# Side-chain changes in a minibinder designed against a DUF1573 protein

The target was a DUF1573 domain-containing protein from Bacteroidota, possibly a single domain of it.

Target sequence: MNYKKIVFGGMLLLAAAFTSKAQVRADAPQELLQIKESHDFGAIRKGRPVTYAFSFQNTGSEPIKLENVAASCGCTTPVWSPAPIGPCQSGSITVGYNAAVEGPFEKSVTIIYNGGKTKTIYVKGMVEKPTPTLPPNSSVQLLKQSN

Starting binder sequence: SIILKKLRIKLIKLKSFKKKGSNPKNQFYSMYYVSNFKSELKEEVEENGSKKDKRLIKEVEKLLEKTQEEKDPKEIIKLYIKIVELLIKIAENL

The two are predicted to dock like this:
Amino acid sequence: MNYKKIVFGGMLLLAAAFTSKAQVRADAPQELLQIKESHDFGAIRKGRPVTYAFSFQNTGSEPIKLENVAASCGCTTPVWSPAPIGPCQSGSITVGYNAAVEGPFEKSVTIIYNGGKTKTIYVKGMVEKPTPTLPPNSSVQLLKQSN
Amino acid sequence: SIILKKLRIKLIKLKSFKKKGSNPKNQFYSMYYVSNFKSELKEEVEENGSKKDKRLIKEVEKLLEKTQEEKDPKEIIKLYIKIVELLIKIAENL
């Protein structure tokens, strides 16, 4: 009678691993959905869209079901799945940014799950100005030569 | 061209979402990819495009900037439909 008896893959196979919850003290604000809360794209080119996949982990004892992922603008596009994520399993939310406006940005994305619980994550960075005027013969080069 | 075929497929998908009242928040091929098509066409227009095409690219850029301020899913879809229609028009001229 060996259910993969070698694996002990039974439920609670990792009961000892889950009882190692004693090793990981989850505080109330982080007990179920664990996710990196922001991503910094750094300097990016205007008009060149970027994406980042946020991995999240279910650190609780009940399934996570994403109900909605709401962007703060039409410039930010989340992609996600409503499939439930079981305890100790991982899911992902991909966030795209269209980089249409120059300058620094910080855009929020609100994750709604499990009957209205929420978590907010951010994407940020700096959209660089277009640089159509950096020919080799710029005035800066001339000034450098004249010393 | 391949870009034109891809843009027409994207337009059909966007119009389908608008017609169904679908929430764009769950789109895998979200409107973010439209900016990639715009970037490709802008490079071609700068090399080989007419004054009209250059003006149309700037109109697309203004519409993309409006996405920064718009939060209503229905209005966002309308913006991206217009953007893709303009991109198709530019691609047909090339």

All structures and binding effects described here were inferred by computation, and none was measured.

## 1. S30→N/S35→V/N36→G

These mutations lay in the binder's second helix, where S35 and N36 rested against target P49 and S30 made no lasting contact. Predicted binding was reduced relative to the starting design, which remained the running best. V35 met target N98 instead of P49, G36 only grazed P49, and binder L64 reached target A100. Poorer coverage of the proline ring may have contributed, as may glycine's tendency to loosen a helix.

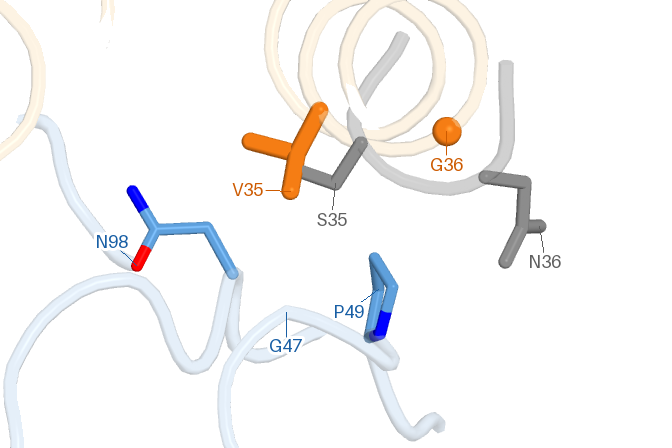
S35→V and N36→G near target G47, P49 and N98, with old side chains gray, new ones orange and target residues blue. Here and below, any dashes link polar atoms that lie close in one sampled model; only those that persist from model to model count as bonds in the text.

## 2. N26→F/S35→L/E43→Q

Along the same helix, N26 touched target W80, S35 touched target P49, and E43 formed a salt bridge with target R48. This variant also reduced predicted binding. The binder shifted, and although L35 reached target P49 and N98, neither F26 nor Q43 found a steady partner. Contacts gained elsewhere apparently did not compensate for losing the salt bridge and the hydrogen bond from binder S39 to the backbone of target G47.

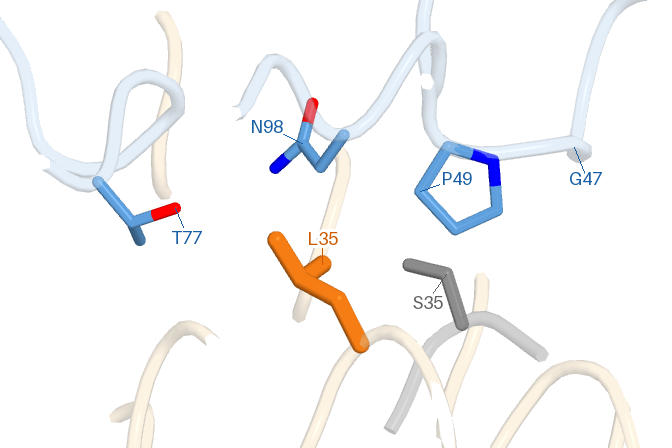
S35→L beside target G47, P49, T77 and N98.

## 3. S30→E/E65→Y/Y80→V

Binder S30 had no steady partner, whereas E65, in the third helix, paired with target K46 and lay against V101. Binder Y80, in the fourth helix, hydrogen-bonded to target N98 and the G74 backbone. Predicted binding was sharply reduced, and no reliable complex emerged. Valine cannot reproduce tyrosine's hydrogen bonds, a plausible but unisolated cause.

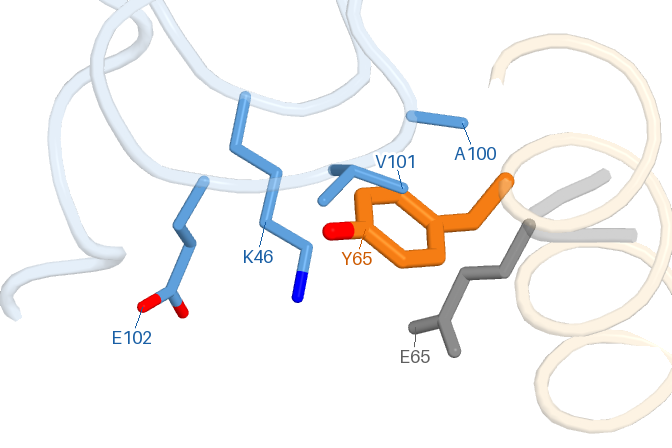
E65→Y, overlaid on the earlier pose, near target K46, A100, V101 and E102.

## 4. K25→Y/Q27→L/S39→P

In the binder's second helix, K25 brushed target N68, P78 and W80, Q27 made no steady contact, and S39 engaged target G47 and R48. The combination reduced predicted binding. Y25 and L27 gained target V79 and T77, respectively, but P39 scarcely reached G47. Proline lacks a backbone amide hydrogen and may have distorted the helix.

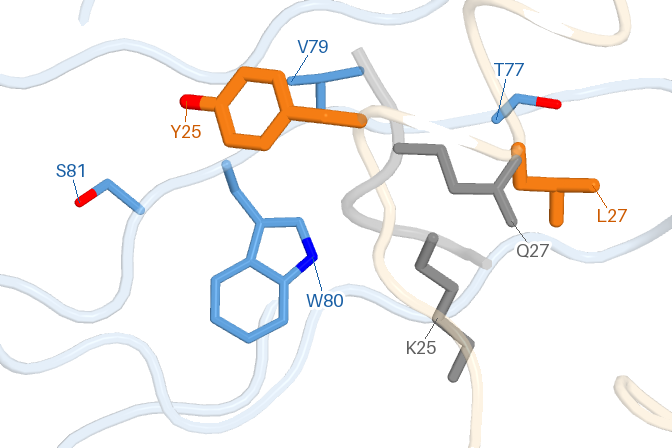
K25→Y and Q27→L near target T77, V79, W80 and S81, with the old binder overlaid on the new pose.

## 5. Y32→K

Binder Y32, in the second helix, covered target P49, V50 and T51. With this single mutation, predicted binding was greatly reduced and the binder could not be placed with confidence. A flexible, charged lysine was probably a poor substitute for an aromatic ring on this largely nonpolar patch.

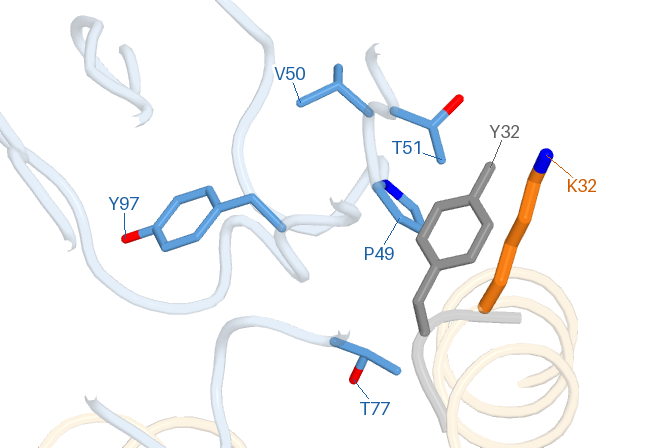
Y32→K near target P49, V50, T51, T77 and Y97.

## 6. F28→V/E65→P/K71→Q

Binder F28 lacked a steady contact, E65 engaged target K46 and V101, and the loop residue K71 lay against target S72. A large reduction in predicted binding followed, leaving no dependable pose. Proline may have disrupted the third helix, although the three effects could not be separated.

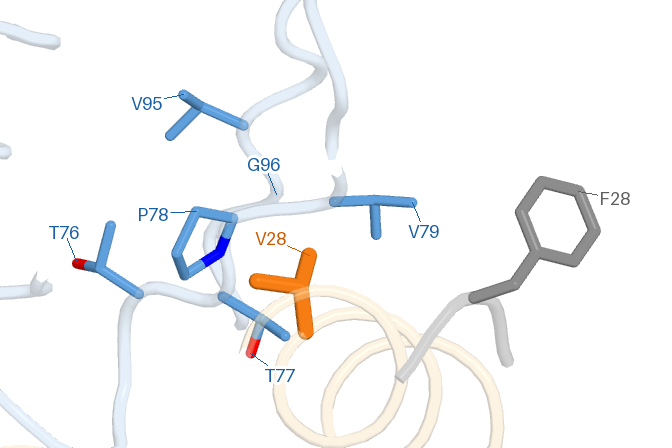
F28→V, overlaid on the earlier pose, near target T76, T77, P78, V79, V95 and G96.

## 7. N23→R/Q68→M/Y80→M

The binder's loop residue N23 grazed target N68. Binder Q68 touched target C75 and V101 and hydrogen-bonded to Y97, while Y80 bonded to target G74 and N98. Predicted binding was again strongly reduced, without a credible complex. Both failed variants that removed Y80 lost its hydroxyl, which suggests, without proving, that its hydrogen bonds mattered.

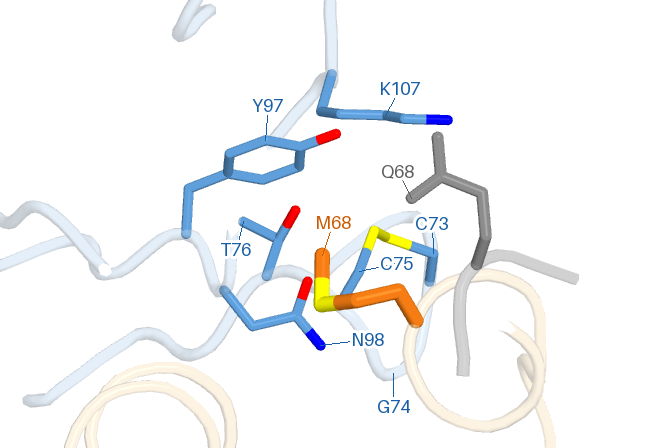
Q68→M, overlaid on the earlier pose, near target C73, G74, C75, Y97 and K107.

## 8. K25→I/N26→Y/S39→D

Binder K25 and N26 sat by target W80, and S39 by target G47 and R48. Together, the mutations severely reduced predicted binding. No trustworthy pose was available to explain why, though both isoleucine and aspartate can be awkward within a helix.

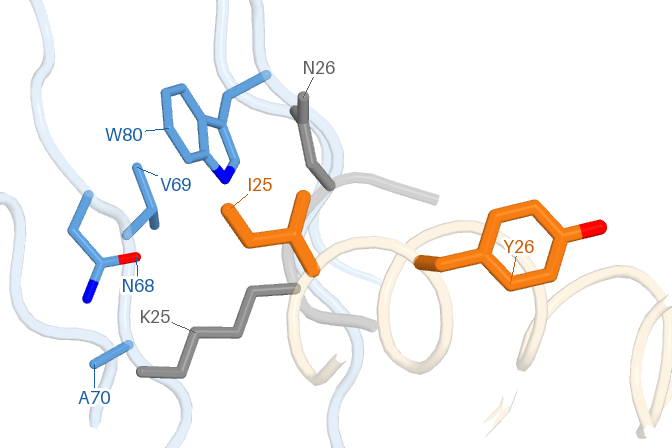
K25→I and N26→Y, overlaid on the earlier pose, near target N68, V69, A70 and W80.

## 9. Q68→A

Binder Q68, in the third helix, contacted target C75, Y97 and V101. Shortening it left predicted binding essentially unchanged, and the starting design was kept. A68 retained only C75, implying that the Y97 hydrogen bond and the V101 contact added little net benefit.

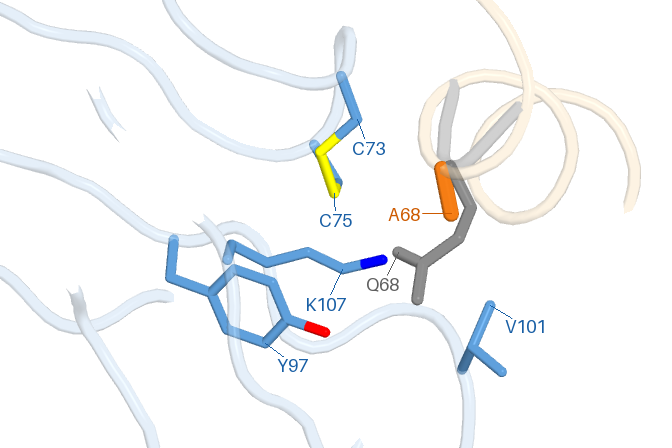
Q68→A near target C73, C75, Y97, V101 and K107.

## 10. N26→L/S39→G/Q68→A

This variant shortened binder Q68 again and also replaced N26, which touched target W80, and S39, which engaged target G47 and R48. Predicted binding stayed about level, so nothing was carried forward. The pose shifted: L26 and G39 made no steady contacts, A68 kept target C75, and binder F28 gained target G96. The original contacts of N26 and S39 therefore seemed dispensable.

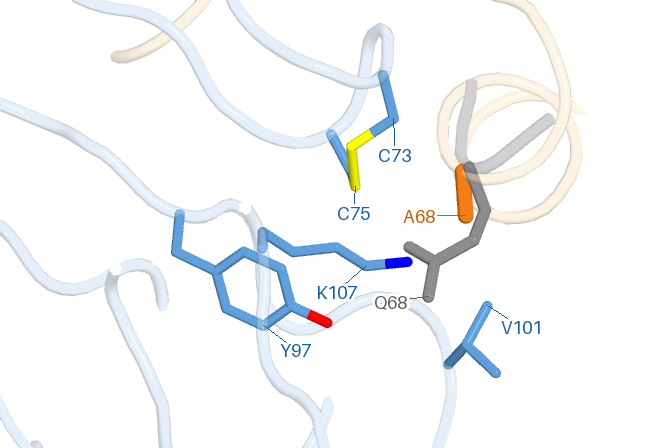
Q68→A beside target C73, C75, Y97, V101 and K107.

## 11. K25→S/S39→A/Q68→A

Binder K25 only skimmed target N68, P78 and W80, while S39 and Q68 hydrogen-bonded to target G47 and Y97, respectively. Predicted binding was improved, and this variant became the running best. S25 lay against target W80 and hydrogen-bonded to its backbone, and binder P24 also settled onto W80. A39 kept target R48, and A68 kept C75. Since Q68→A alone had been neutral, the gain may have come from the closer fit at W80, from alanine stabilizing the helix at position 39, or from the combination.

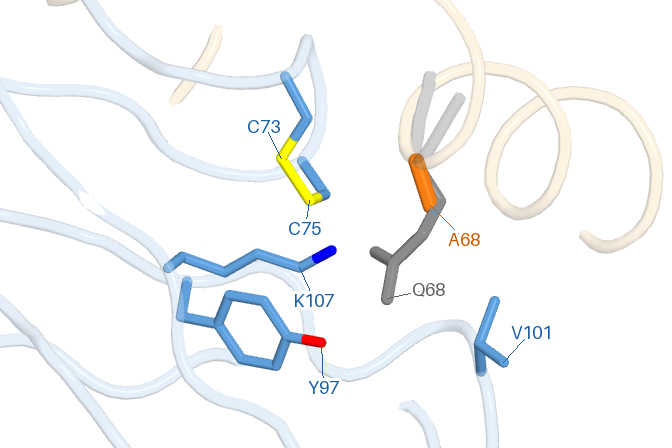
Q68→A with target C73, C75, Y97, V101 and K107.

## 12. F28→Y

In the new running best, binder F28 lay on target T77 and P78. Adding one hydroxyl greatly improved predicted binding, and the mutation was carried forward. Y28 kept both contacts, added target A71 and W80, and hydrogen-bonded to the A71 backbone. Binder M31 gained target G74 and T77, and Y32 gained G96, although S35 loosened from P49. The hydroxyl probably anchored a ring that already suited this surface, helping to seat the second helix.

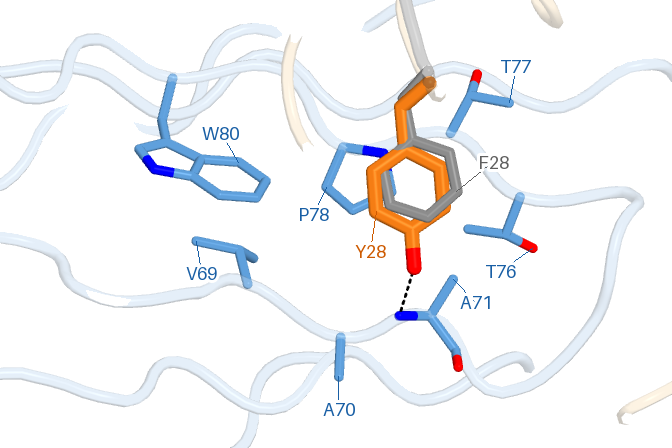
F28→Y near target V69, A71, T77, P78 and W80.

## 13. Y32→F/N36→V/I76→S

Binder Y32 now covered target P49, T51, T77 and G96, while N36 barely reached P49. Binder I76, in the fourth helix, touched target G74. These mutations improved predicted binding further, and all three entered the running best. F32 kept the tyrosine's contacts and added target V50, V36 rested on P49, and S76 largely withdrew from G74. More nonpolar coverage around P49 was a likely explanation, though no mutation was tested alone. Set against the lysine result, this suggested that position 32 needed its ring but not its hydroxyl.

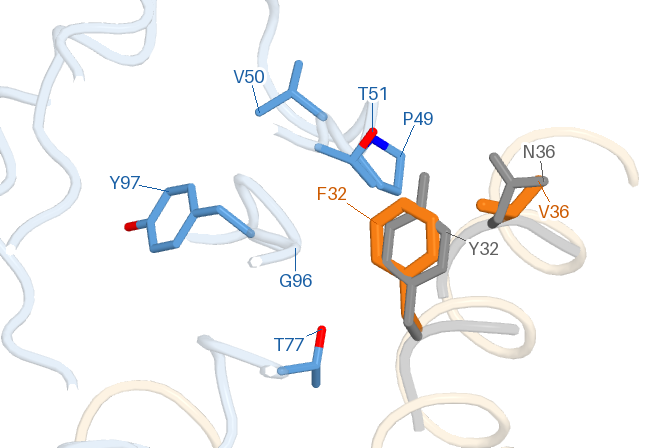
Y32→F and N36→V near target P49, V50, T51, T77 and G96.

## 14. S35→A/E65→D/T67→I

Binder S35 grazed target P49 and N98, and E65 engaged target K46 and V101. Binder T67, in the third helix, hydrogen-bonded to target N98 and, backbone to backbone, to G74 and C75. Predicted binding was drastically reduced, with no reliable pose. Isoleucine lacks threonine's hydroxyl and might have crowded this close approach to the target loop, although the other mutations may have contributed.

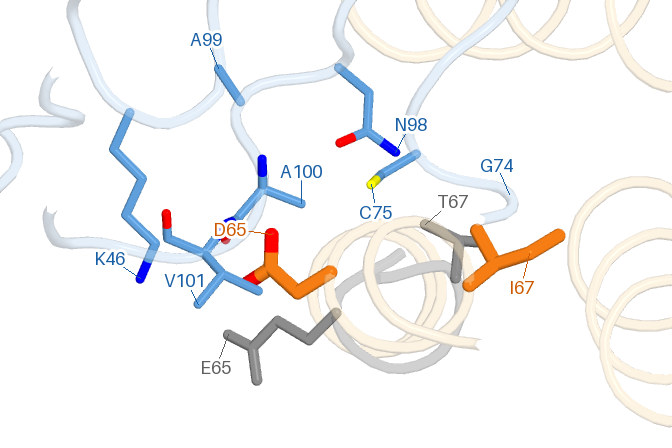
T67→I and E65→D, overlaid on the earlier pose, near target K46, G74, C75, N98 and V101.

## 15. E46→Q/E65→F/K71→N

Binder E46, in the second helix, had no steady partner, E65 paired with target K46 and touched V101, and K71 brushed target S72. There was little change in predicted binding, and the running best stood. Q46 remained unengaged, N71 skimmed target S72 and C73, and F65 kept V101 without the salt bridge. That bridge thus appeared replaceable, and its loss alone was unlikely to explain the earlier failures involving position 65.

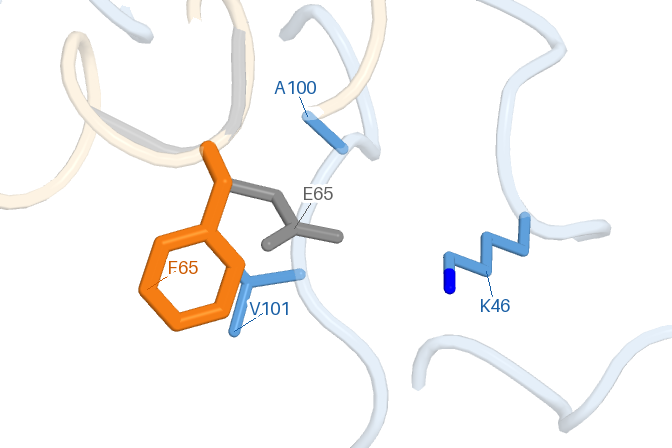
E65→F near target K46, A100 and V101.

## 16. Y29→R/S35→K/E43→Q

In the binder's second helix, Y29 lay on target V79, S35 grazed target P49 and N98, and E43 paired with target R48. The variant showed greatly reduced predicted binding and no confident placement. It removed an aromatic contact and made the helix more positive, which may have been unfavorable near target K46 and R48.

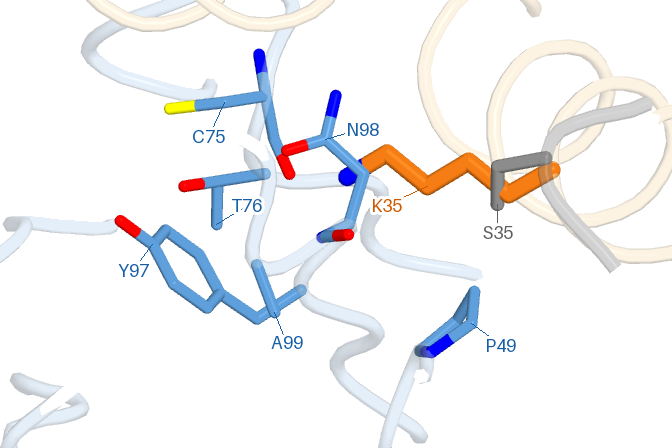
S35→K, overlaid on the earlier pose, near target P49, C75, T76, Y97 and N98.

## The best design and the target's preferences

Variant 13 was the best overall, carrying K25→S/F28→Y/Y32→F/N36→V/S39→A/Q68→A/I76→S. Its interface was modelled with confidence, and predicted binding was greatly improved over the start.

Final binder sequence: SIILKKLRIKLIKLKSFKKKGSNPSNQYYSMFYVSVFKAELKEEVEENGSKKDKRLIKEVEKLLEKTAEEKDPKESIKLYIKIVELLIKIAENL

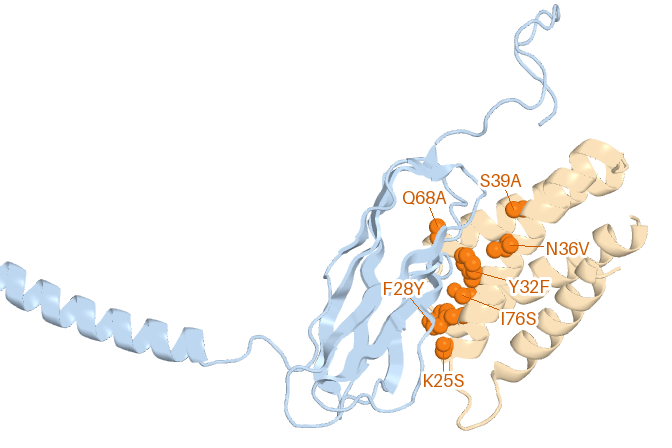
The final complex, with the target pale blue, the binder pale orange and side chains that differ from the start as orange spheres.

The predictions favored an aromatic face on the binder's second helix, and single mutations gave the clearest evidence for it. Position 28 preferred tyrosine, lying against target A71, T77, P78 and W80, although its hydrogen bond to A71 was not evident in the final model. Position 32 favored an aromatic ring over target P49, V50, T51, T77 and G96. Binder Y29, M31 and V36 extended this largely nonpolar surface, and a small polar residue at position 25 suited target W80.

A second anchor lay at target G74, C75 and N98, held by binder T67, Y80 and the backbone of E70. The predictions favored keeping the hydroxyl-bearing side chains at 67 and 80, as well as E43 opposite target R48, though these were changed only in combinations. Alanine sufficed at binder positions 39 and 68, and position 65 accepted glutamate or phenylalanine against target V101.

The clearest change to avoid was lysine at binder position 32. Less directly, the predictions also argued against prolines within the contacting helices and against added positive charge on the face approaching target K46 and R48.